Mutations in an antibody Fv modeled against a bacterial (2Fe-2S)-binding protein

The target is a bacterial (2Fe-2S)-binding protein, or a domain of one: MFKVKFSNTGDTAEVEEGSEMIDATRDKGWPIAYGCEDGMCGTCIVKVNEGMENLPEMSEQESQTLEVMGMNDGQHRLACQCKVNGDVTIEGM

The starting Fv, with its heavy chain (HC) and light chain (LC) each numbered sequentially: VH: EVQLQESGPGLVKPSQSLSLTCTVTGYSSSPLYSWNWLRQLPGNKLEWMGYISFIGIINYNPSLKRRISITRDTSKNQFFLQLNSVTTEDTATYYCARKELIDGKLTGYWGQGTSVTVSS VL: DIQMTQTTSSLSASLGDRVTISCRASQDIGNQVNWYQQKPDGTVKLLIYYASKLASGVPSRFSGSGSGTDYSLTISNLDQDDIATYFCQQVYGLPYTFGGGTKLEIK

Predicted structure:
């Protein structure tokens, strides 16, 4: 089991390896907006405070969306594109 | 199709401020975009100066910190560069650029560039 | 800052040739590399994004490849219109930085 920490409130979700971050955050009711869920709209942006290495390599679609949002800076991900492969701490926008 | 045009003075004196306007014409339905300022210094040196995104996120190149300001007027489809306390090392061709996603593909539009000389 | 190095500053080739322009990053940048063409008149066009994806309206004789720290732009079947300077740019981390450019001349 891995821990997803929501630094805004300090709340945590425990998930199995490879769990979708979108599922964990929605199940906990955390205020992260989800739109297209395909990485195209950018509404699910989070800052990754810890554990970026425990998220998959950024895909083409996520990379481009973050680039045009001005958030492709090594600190942000789209939660809908992330699988949890270790402990991670995220911050909602 | 989107078009960008830089405008502003071509000659600025040292210690003054450089102010440029980028005017965006044409139409794009893309909800995801950013507006960038770049410059080309002598020797083909391209430098990203900063951007403002469609949600208002602003980031600047640290090499220009405290001297640079990027702002926008979305009602007029314009965005602006101000660079304070210029020296002759700020002599460059200045470009504005817009990056956007259309159907999952990145599209980039650059203005034609405007030459700015900083001299007495 | 992430440094982008284009060790070849100029390159001369013949019409119809195939050329490869290299770019090296100072760290792994996860394929987050753009390639730009700057014509002699100063106009700039995006050619390639995410290391290998063709931008809209760009001919397929342009291609990009690489991973990790090493990236390249390949231009096949060189045309007179390809006289330009080519720049790589990393967009992995701020500040976004460019390579020094490779000027292509056609003989």
């Amino acid at each position: 089991m891995f821990k997803v920490k929501f630094s805004n409130t300090g709340d945590t979700a425990e998930v199995e390896e490879g769990s979708e971050m979108i599922d964990a955050t929605r199940d906990k009711g955390w205020p992260i907006a989800y739109g297209c869920e395909d990485g195209m709209c950018g509404t699910c942006i989070v800052k990754v405070n810890e554990g970026m290495e425990n998220l998959p390599e950024m895909s083409e679609q996520e990379s481009q969306t973050l680039e045009v949002m001005g958030m492709n800076d090594g600190q942000h991900r789209l939660a809908c594109q992330c699988k949890v492969n270790g402990d991670v701490t995220i911050e909602g926008m | 199709e989107v078009q960008l045009q830089e405008s502003g003075p071509g000659l600025v004196k040292p210690s003054q401020s450089l102010s440029l306007t980028c005017t965006v014409t044409g139409y794009s339905s893309s909800p995801l975009y950013s507006w960038n300022w770049l410059r080309q210094l002598p020797g083909n040196k391209l430098e990203w100066m900063g951007y403002i995104s469609f949600i208002g996120i602003i980031n600047y190149n640290p090499s220009l910190k405290r001297r640079i300001s990027i702002t926008r007027d979305t009602s007029k489809n314009q965005f602006f560069l101000q660079l304070n306390s210029v020296t002759t090392e700020d002599t460059a061709t200045y470009y504005c650029a817009r990056k956007e996603l259309i159907d999952g593909k990145l599209t980039g539009y650059w203005g034609q560039g405007t030459s700015v000389t900083v001299s007495s | 800052d992430i440094q982008m190095t284009q060790t070849t500053s100029s390159l001369s080739a013949s019409l119809g040739d195939r050329v490869t322009i290299s770019c090296r990053a100072s760290q792994d940048i996860g394929n987050q590399v753009n390639w730009y063409q700057q014509k002699p008149d100063g106009t700039v066009k995006l050619l390639i994004y995410y290391a290998s994806k063709l931008a809209s309206g760009v001919p397929s004789r342009f291609s990009g490849s690489g991973s990790g720290t090493d990236y390249s732009l390949t231009i096949s079947n060189l045309d007179q219109d390809d006289i330009a300077t080519y720049f790589c740019q990393q967009v992995y981390g701020l500040p976004y930085t460019f390579g020094g450019g490779t000027k292509l001349e056609i003989k």

All structures and effects on binding described here are computed, and none has been measured.

1. LC V91T is predicted to leave binding about the same. In CDR-L3, V91 packs against target E67 and forms a backbone hydrogen bond to target N72. Threonine has nearly the same branched shape and keeps both interactions, with no evident gain from its hydroxyl. The starting Fv remains the working design.

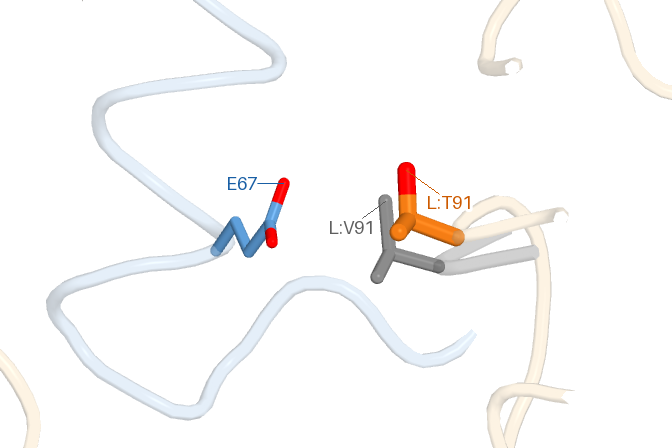
LC V91T beside target E67, with the old side chain in gray, the new one in orange and the target in blue. In every panel, a dashed line is a polar contact in that particular model; only those that persist from model to model count as bonds in the text.

2. With HC L101S + LC V91T, computed binding goes down. HC L101, in CDR-H3, lies across the helical target residues Q64, T65 and V68, a surface that serine is too small to cover. The candidate has no reliable bound structure, so its new contacts are unknown. Lost packing is a plausible cause, but L101S is not tested alone and the combination may matter. Neither mutation is kept.

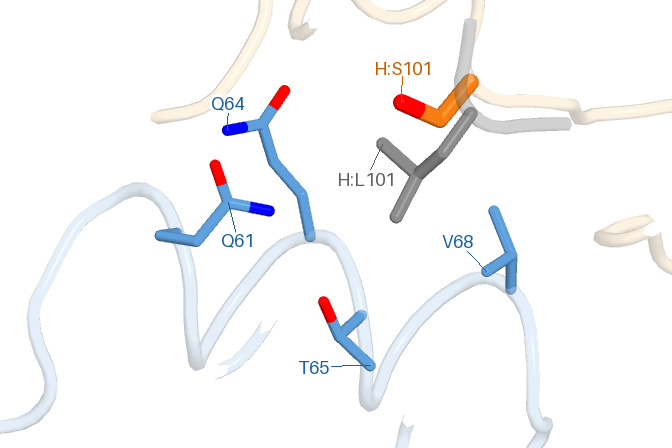
HC L101S, superposed on the working design's pose, near target Q61, Q64, T65 and V68.

3. LC Q32Y is predicted to impair binding and is dropped. The glutamine, in CDR-L1, packs against target S63 and hydrogen-bonds to target N72. With tyrosine, the complex cannot be modeled with confidence. A rigid ring probably substitutes poorly for a flexible amide that reaches N72.

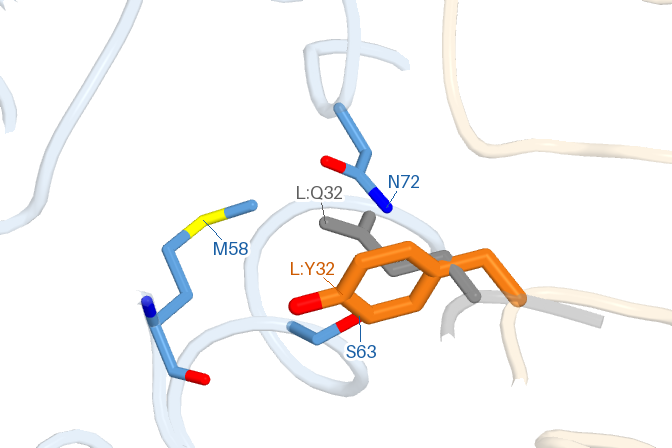
LC Q32Y with target M58, S63 and N72.

4. Predicted affinity falls with LC L94N, which is also set aside. L94, in CDR-L3, rests against target D73. Asparagine might seem a natural partner for an aspartate, yet it yields no dependable binding mode. The leucine's nonpolar packing may matter more here than a possible hydrogen bond.

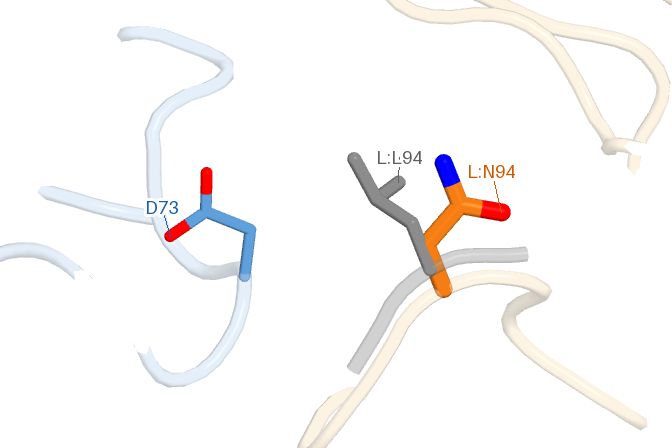
LC L94N next to target D73.

5. HC F54D + HC L101S is predicted to be harmless, but offers no gain and is not adopted. F54, in CDR-H2, packs on target M69, whereas aspartate makes no lasting contact. HC S101 trades the leucine's packing for a hydrogen bond to target Q64. That residue also gains a backbone hydrogen bond from HC G104 and packing from HC L106, while losing LC Y49. HC S34 switches from packing on target V68 to bonding with its backbone. These new interactions may offset the lost ones, so a large side chain at HC 101 is not always needed.

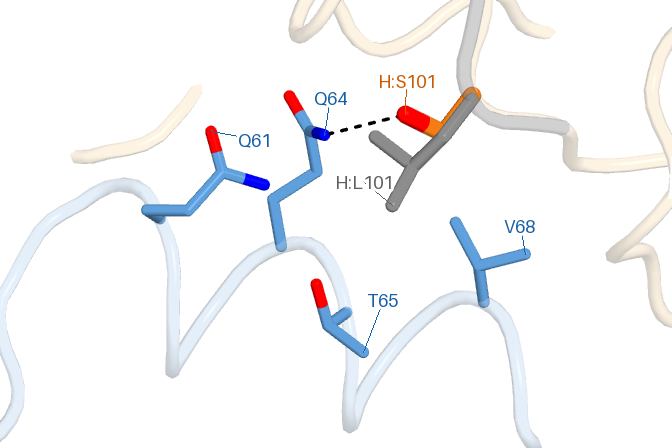
HC L101S among target Q61, Q64, T65 and V68.

6. The calculation disfavors HC I57M + LC Q32Y, and the working design stands. HC I57, in CDR-H2, packs on target M71, but the candidate is too uncertainly placed to show what methionine does there. Since LC Q32Y is unfavorable alone, it could account for the result, which says little about I57M.

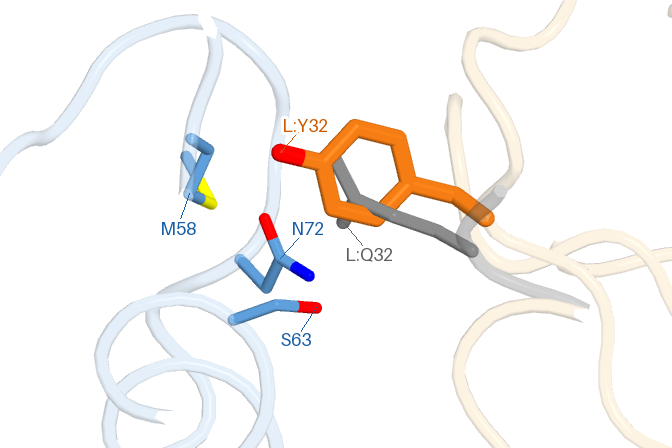
LC Q32Y, overlaid on the working design's pose, with target M58, S63 and N72.

7. HC K105L + LC L94N is predicted to be harmful and is discarded. HC K105, in CDR-H3, has no persistent contact with the target, while LC L94N again removes the leucine that meets target D73. As with L94N alone, no credible complex emerges. K105L does not rescue the candidate, and its own effect is unknown.

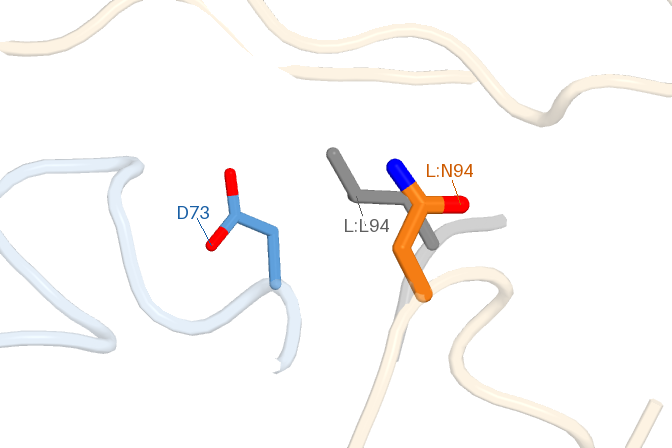
LC L94N and the neighboring target residue D73.

8. Computed binding holds roughly steady with HC L32H + HC L101V, so the working design is unchanged. HC L32, in CDR-H1, only grazes target M40, C41, T65 and V68, and histidine is similarly peripheral. HC V101 keeps the packing on target Q64 and V68 but no longer packs on T65, while HC G104 gains a backbone hydrogen bond to Q64. A shorter nonpolar side chain seems to cover enough of this helix.

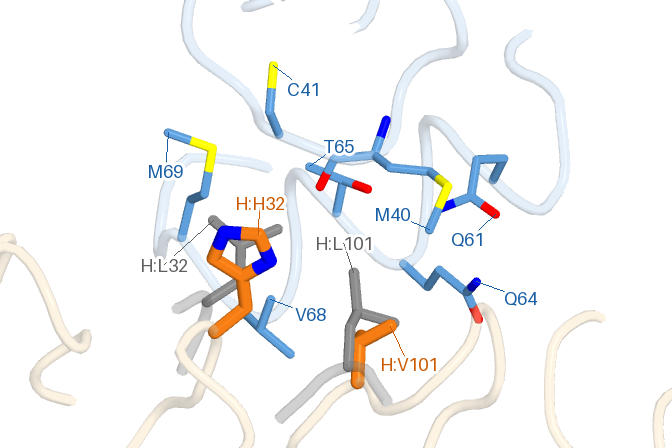
HC L32H and HC L101V with target M40, C41, Q64, T65, V68 and M69.

9. HC L32Y + LC Q32L lowers predicted affinity and is not retained. The first mutation puts a large ring at a lightly touching position. The second removes the amide that hydrogen-bonds to target N72, a bond leucine's side chain cannot make. The loss fits the earlier result at LC 32, but with no trustworthy model of the complex, either mutation could be responsible.

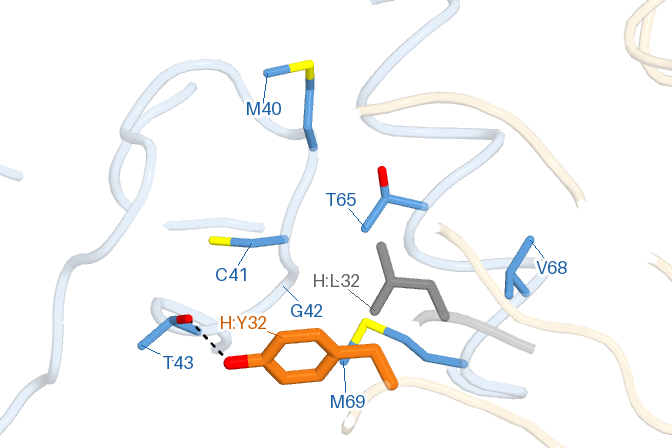
HC L32Y near target M40, C41, T65, V68 and M69.

10. HC K99N + HC L101H is disfavored by the calculation, and both are left behind. HC K99, in CDR-H3, packs against target E67 and forms a salt bridge with it, which the shorter, neutral asparagine cannot do. Histidine meanwhile brings a polar ring to the site facing target Q64, T65 and V68. The binding mode becomes uncertain. Loss of the charge pair is a reasonable explanation, although the mutations are not separated.

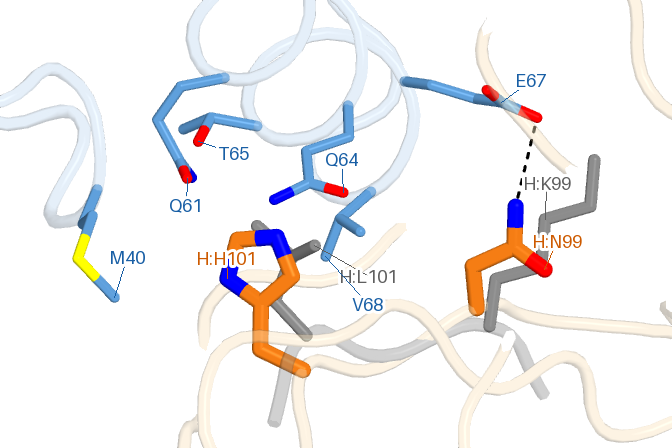
HC K99N and HC L101H with target Q64, T65, E67 and V68.

11. With HC Y51V + HC L106H, computed binding goes up sharply. In CDR-H2, valine gives up the tyrosine's hydrogen bond to the backbone of target G70 but still packs there. In CDR-H3, where L106 only brushes the target, histidine hydrogen-bonds to target Q64 and packs on V68. HC L32 now packs on target T65, V68 and M69. In exchange, HC S34 loses its packing on target V68, HC S53 its bond to the target M69 backbone, and LC Q32 its packing on target S63. The heavy chain appears to settle more snugly on the helix, though neither mutation can be credited alone. This candidate becomes the working design.

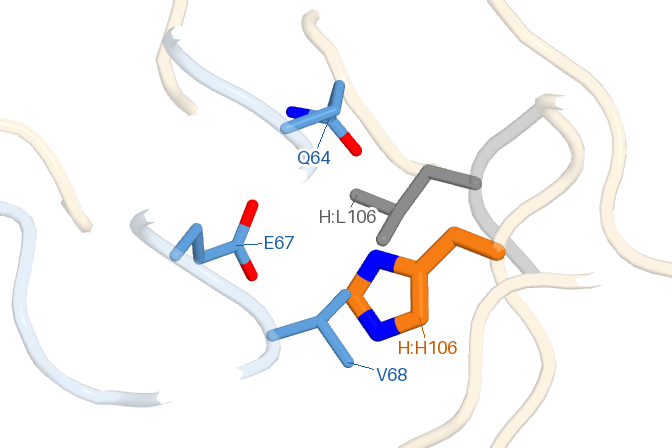
HC L106H beside target Q64, E67 and V68.

12. HC L32R + HC H106L is predicted to impair binding. Arginine hydrogen-bonds to the backbone of target M40 but abandons the leucine's packing on target C41, T65, V68 and M69. Restoring leucine at HC 106 removes the bond to target Q64 and loosens contact with V68. HC V51 also leaves target G70, and HC S34, S53 and F54 rearrange around target V68 and M69. The new polar contact apparently cannot repay the lost packing, and the working design keeps HC L32 and H106.

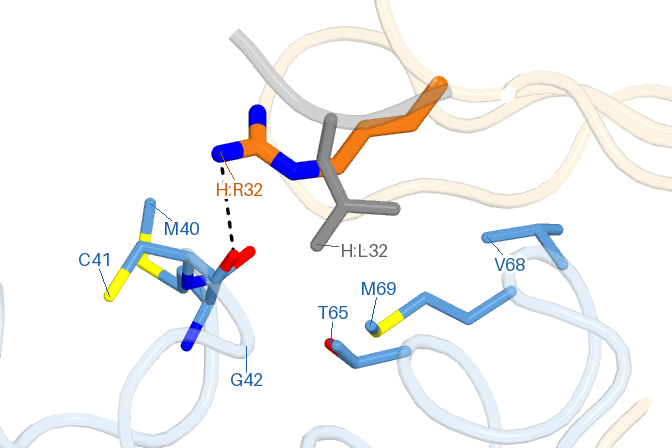
HC L32R with target M40, C41, T65, V68 and M69.

13. Predicted affinity rises with HC G108E. The glycine, in CDR-H3, makes no consistent contact with the target, and the glutamate brings a negative charge near target E67, which would ordinarily be repulsive. The contacts do not explain the gain, though an effect on loop conformation is conceivable. G108E joins the working design.

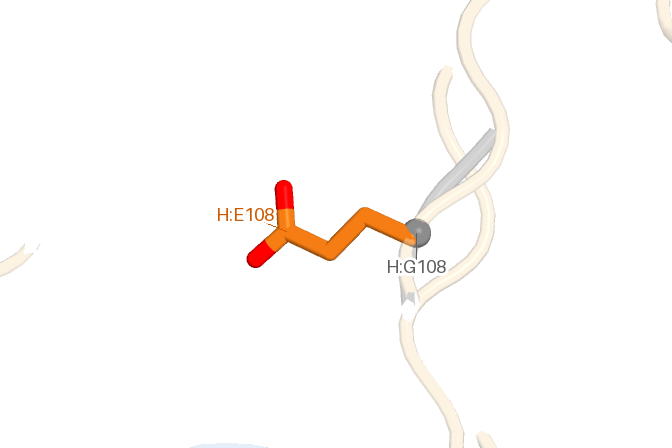
HC G108E, with no target residue near enough to be drawn.

14. Computed binding goes down for HC F54L + LC Y50K, and neither is carried forward. Leucine at HC 54 fails to keep the phenylalanine's contact with target M69, and HC L32 loses its packing on target C41. In CDR-L2, lysine packs on target E60 as the tyrosine does, but forms no salt bridge despite its opposite charge. Giving up aromatic surface at either position may account for the decline.

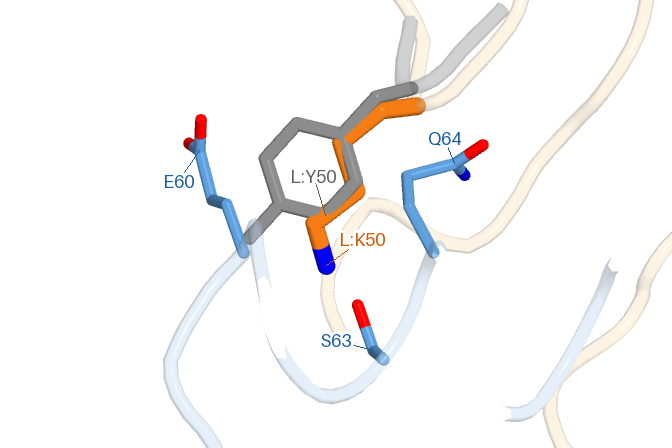
LC Y50K near target E60, S63 and Q64.

15. HC I57M + HC L101S is predicted to be helpful. HC I57 packs on target M71 and M93, and the longer, flexible methionine keeps both while reaching target I45 on a strand. HC I55 also comes to pack on target M93. Of the leucine's partners, HC S101 retains only target V68. Target Q64 further loses its bond to HC H106 and its packing with LC Y49, and HC L32 loses packing on target C41. Fuller coverage of the hydrophobic patch plausibly outweighs these losses, but neither mutation is isolated. Both enter the working design.

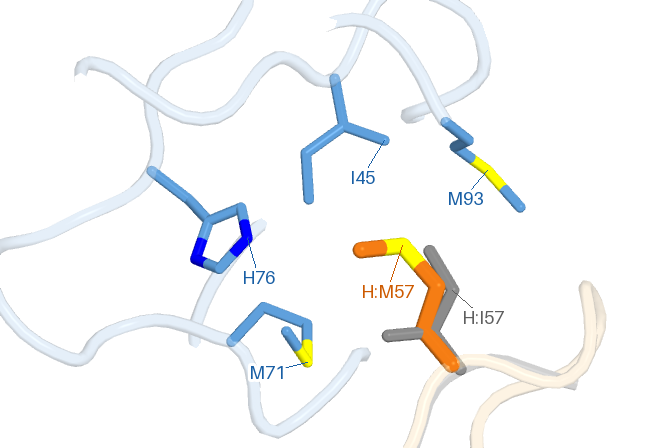
HC I57M with target I45, M71, H76 and M93.

16. The calculation disfavors HC F54D + LC Q32Y, leaving the working design as it is. Aspartate again loses contact with target M69. The tyrosine packs on and hydrogen-bonds to target S63, but the glutamine's bond to target N72 disappears, as does the packing of LC Y96 on N72. Together with the earlier candidates at LC 32, this suggests that contact with S63 is a poor exchange for contact with N72, although F54D may contribute.

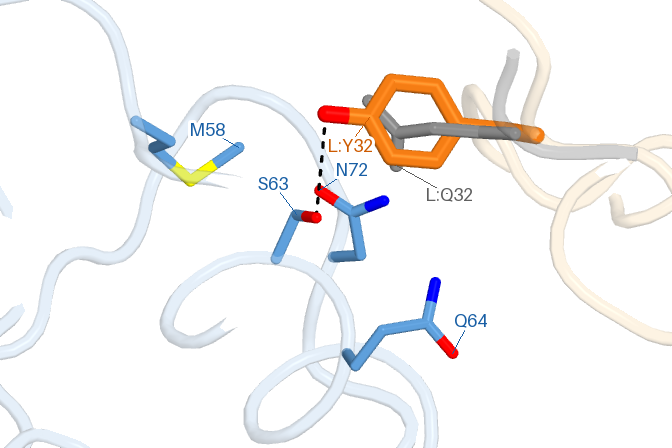
LC Q32Y among target M58, S63, Q64 and N72.

17. With HC L32F, predicted affinity falls. Leucine packs on target T65, V68 and M69, whereas phenylalanine packs on target C41 instead. HC S53 and I55 lose their packing on M69 as well. HC H106 and LC Y49 regain their contacts with target Q64, but the candidate is still rejected. The ring seems too bulky for the leucine's place on the helix.

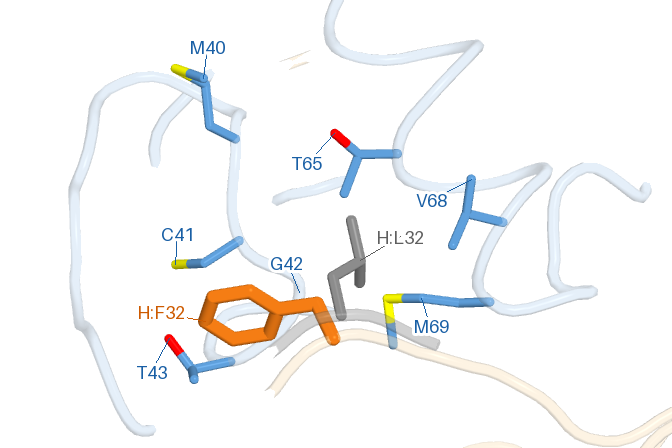
HC L32F near target M40, C41, T65, V68 and M69.

The best design carries HC Y51V + I57M + L101S + L106H + G108E with an unchanged LC. Its interface is modeled with confidence, and its predicted binding is far better than that of the starting Fv.

Final sequence: VH: EVQLQESGPGLVKPSQSLSLTCTVTGYSSSPLYSWNWLRQLPGNKLEWMGVISFIGMINYNPSLKRRISITRDTSKNQFFLQLNSVTTEDTATYYCARKESIDGKHTEYWGQGTSVTVSS VL: DIQMTQTTSSLSASLGDRVTISCRASQDIGNQVNWYQQKPDGTVKLLIYYASKLASGVPSRFSGSGSGTDYSLTISNLDQDDIATYFCQQVYGLPYTFGGGTKLEIK

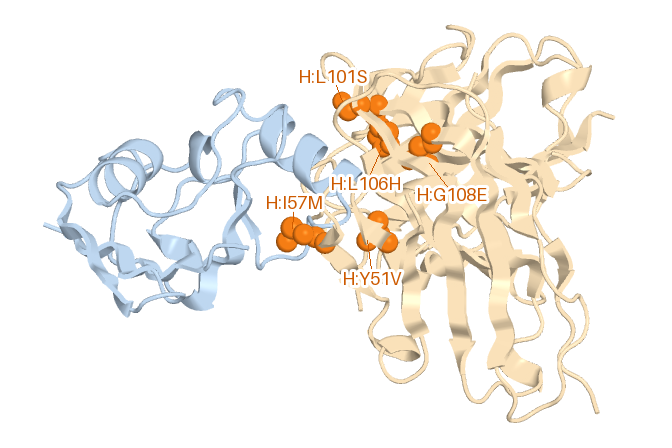
The final complex, with the target in pale blue, the Fv in pale orange and the mutated side chains as orange spheres.

The predictions favor a binder that covers the target's hydrophobic surface while keeping polar contacts with its E60, E67 and N72. Target T65, V68 and M69 suit a medium aliphatic side chain at HC 32, with phenylalanine at HC 54 over M69 and histidine at HC 106 against V68. A compact valine at HC 51 fits against target G70, and a long methionine at HC 57 spans target I45, M71 and M93, although the mutations at HC 51, 57 and 106 are favored only as members of pairs. HC 101 can be small in a suitable background, and glutamate at HC 108 is favored for reasons that remain unclear.

On the polar side, the best model pairs HC K99 with target E67, and LC K53 and Y50 with target E60. It holds target N72 through the amide of LC Q32, the backbone of LC V91 and the side chain of LC Y96, with LC L94 resting on target D73. The calculations argue against replacing LC Q32 with a ring, putting asparagine at LC 94 or placing a bulky aromatic at HC 32. Less directly, they discourage removing the charge of HC K99, introducing arginine at HC 32, or giving up packing on target V68 and M69 to gain contact with Q64.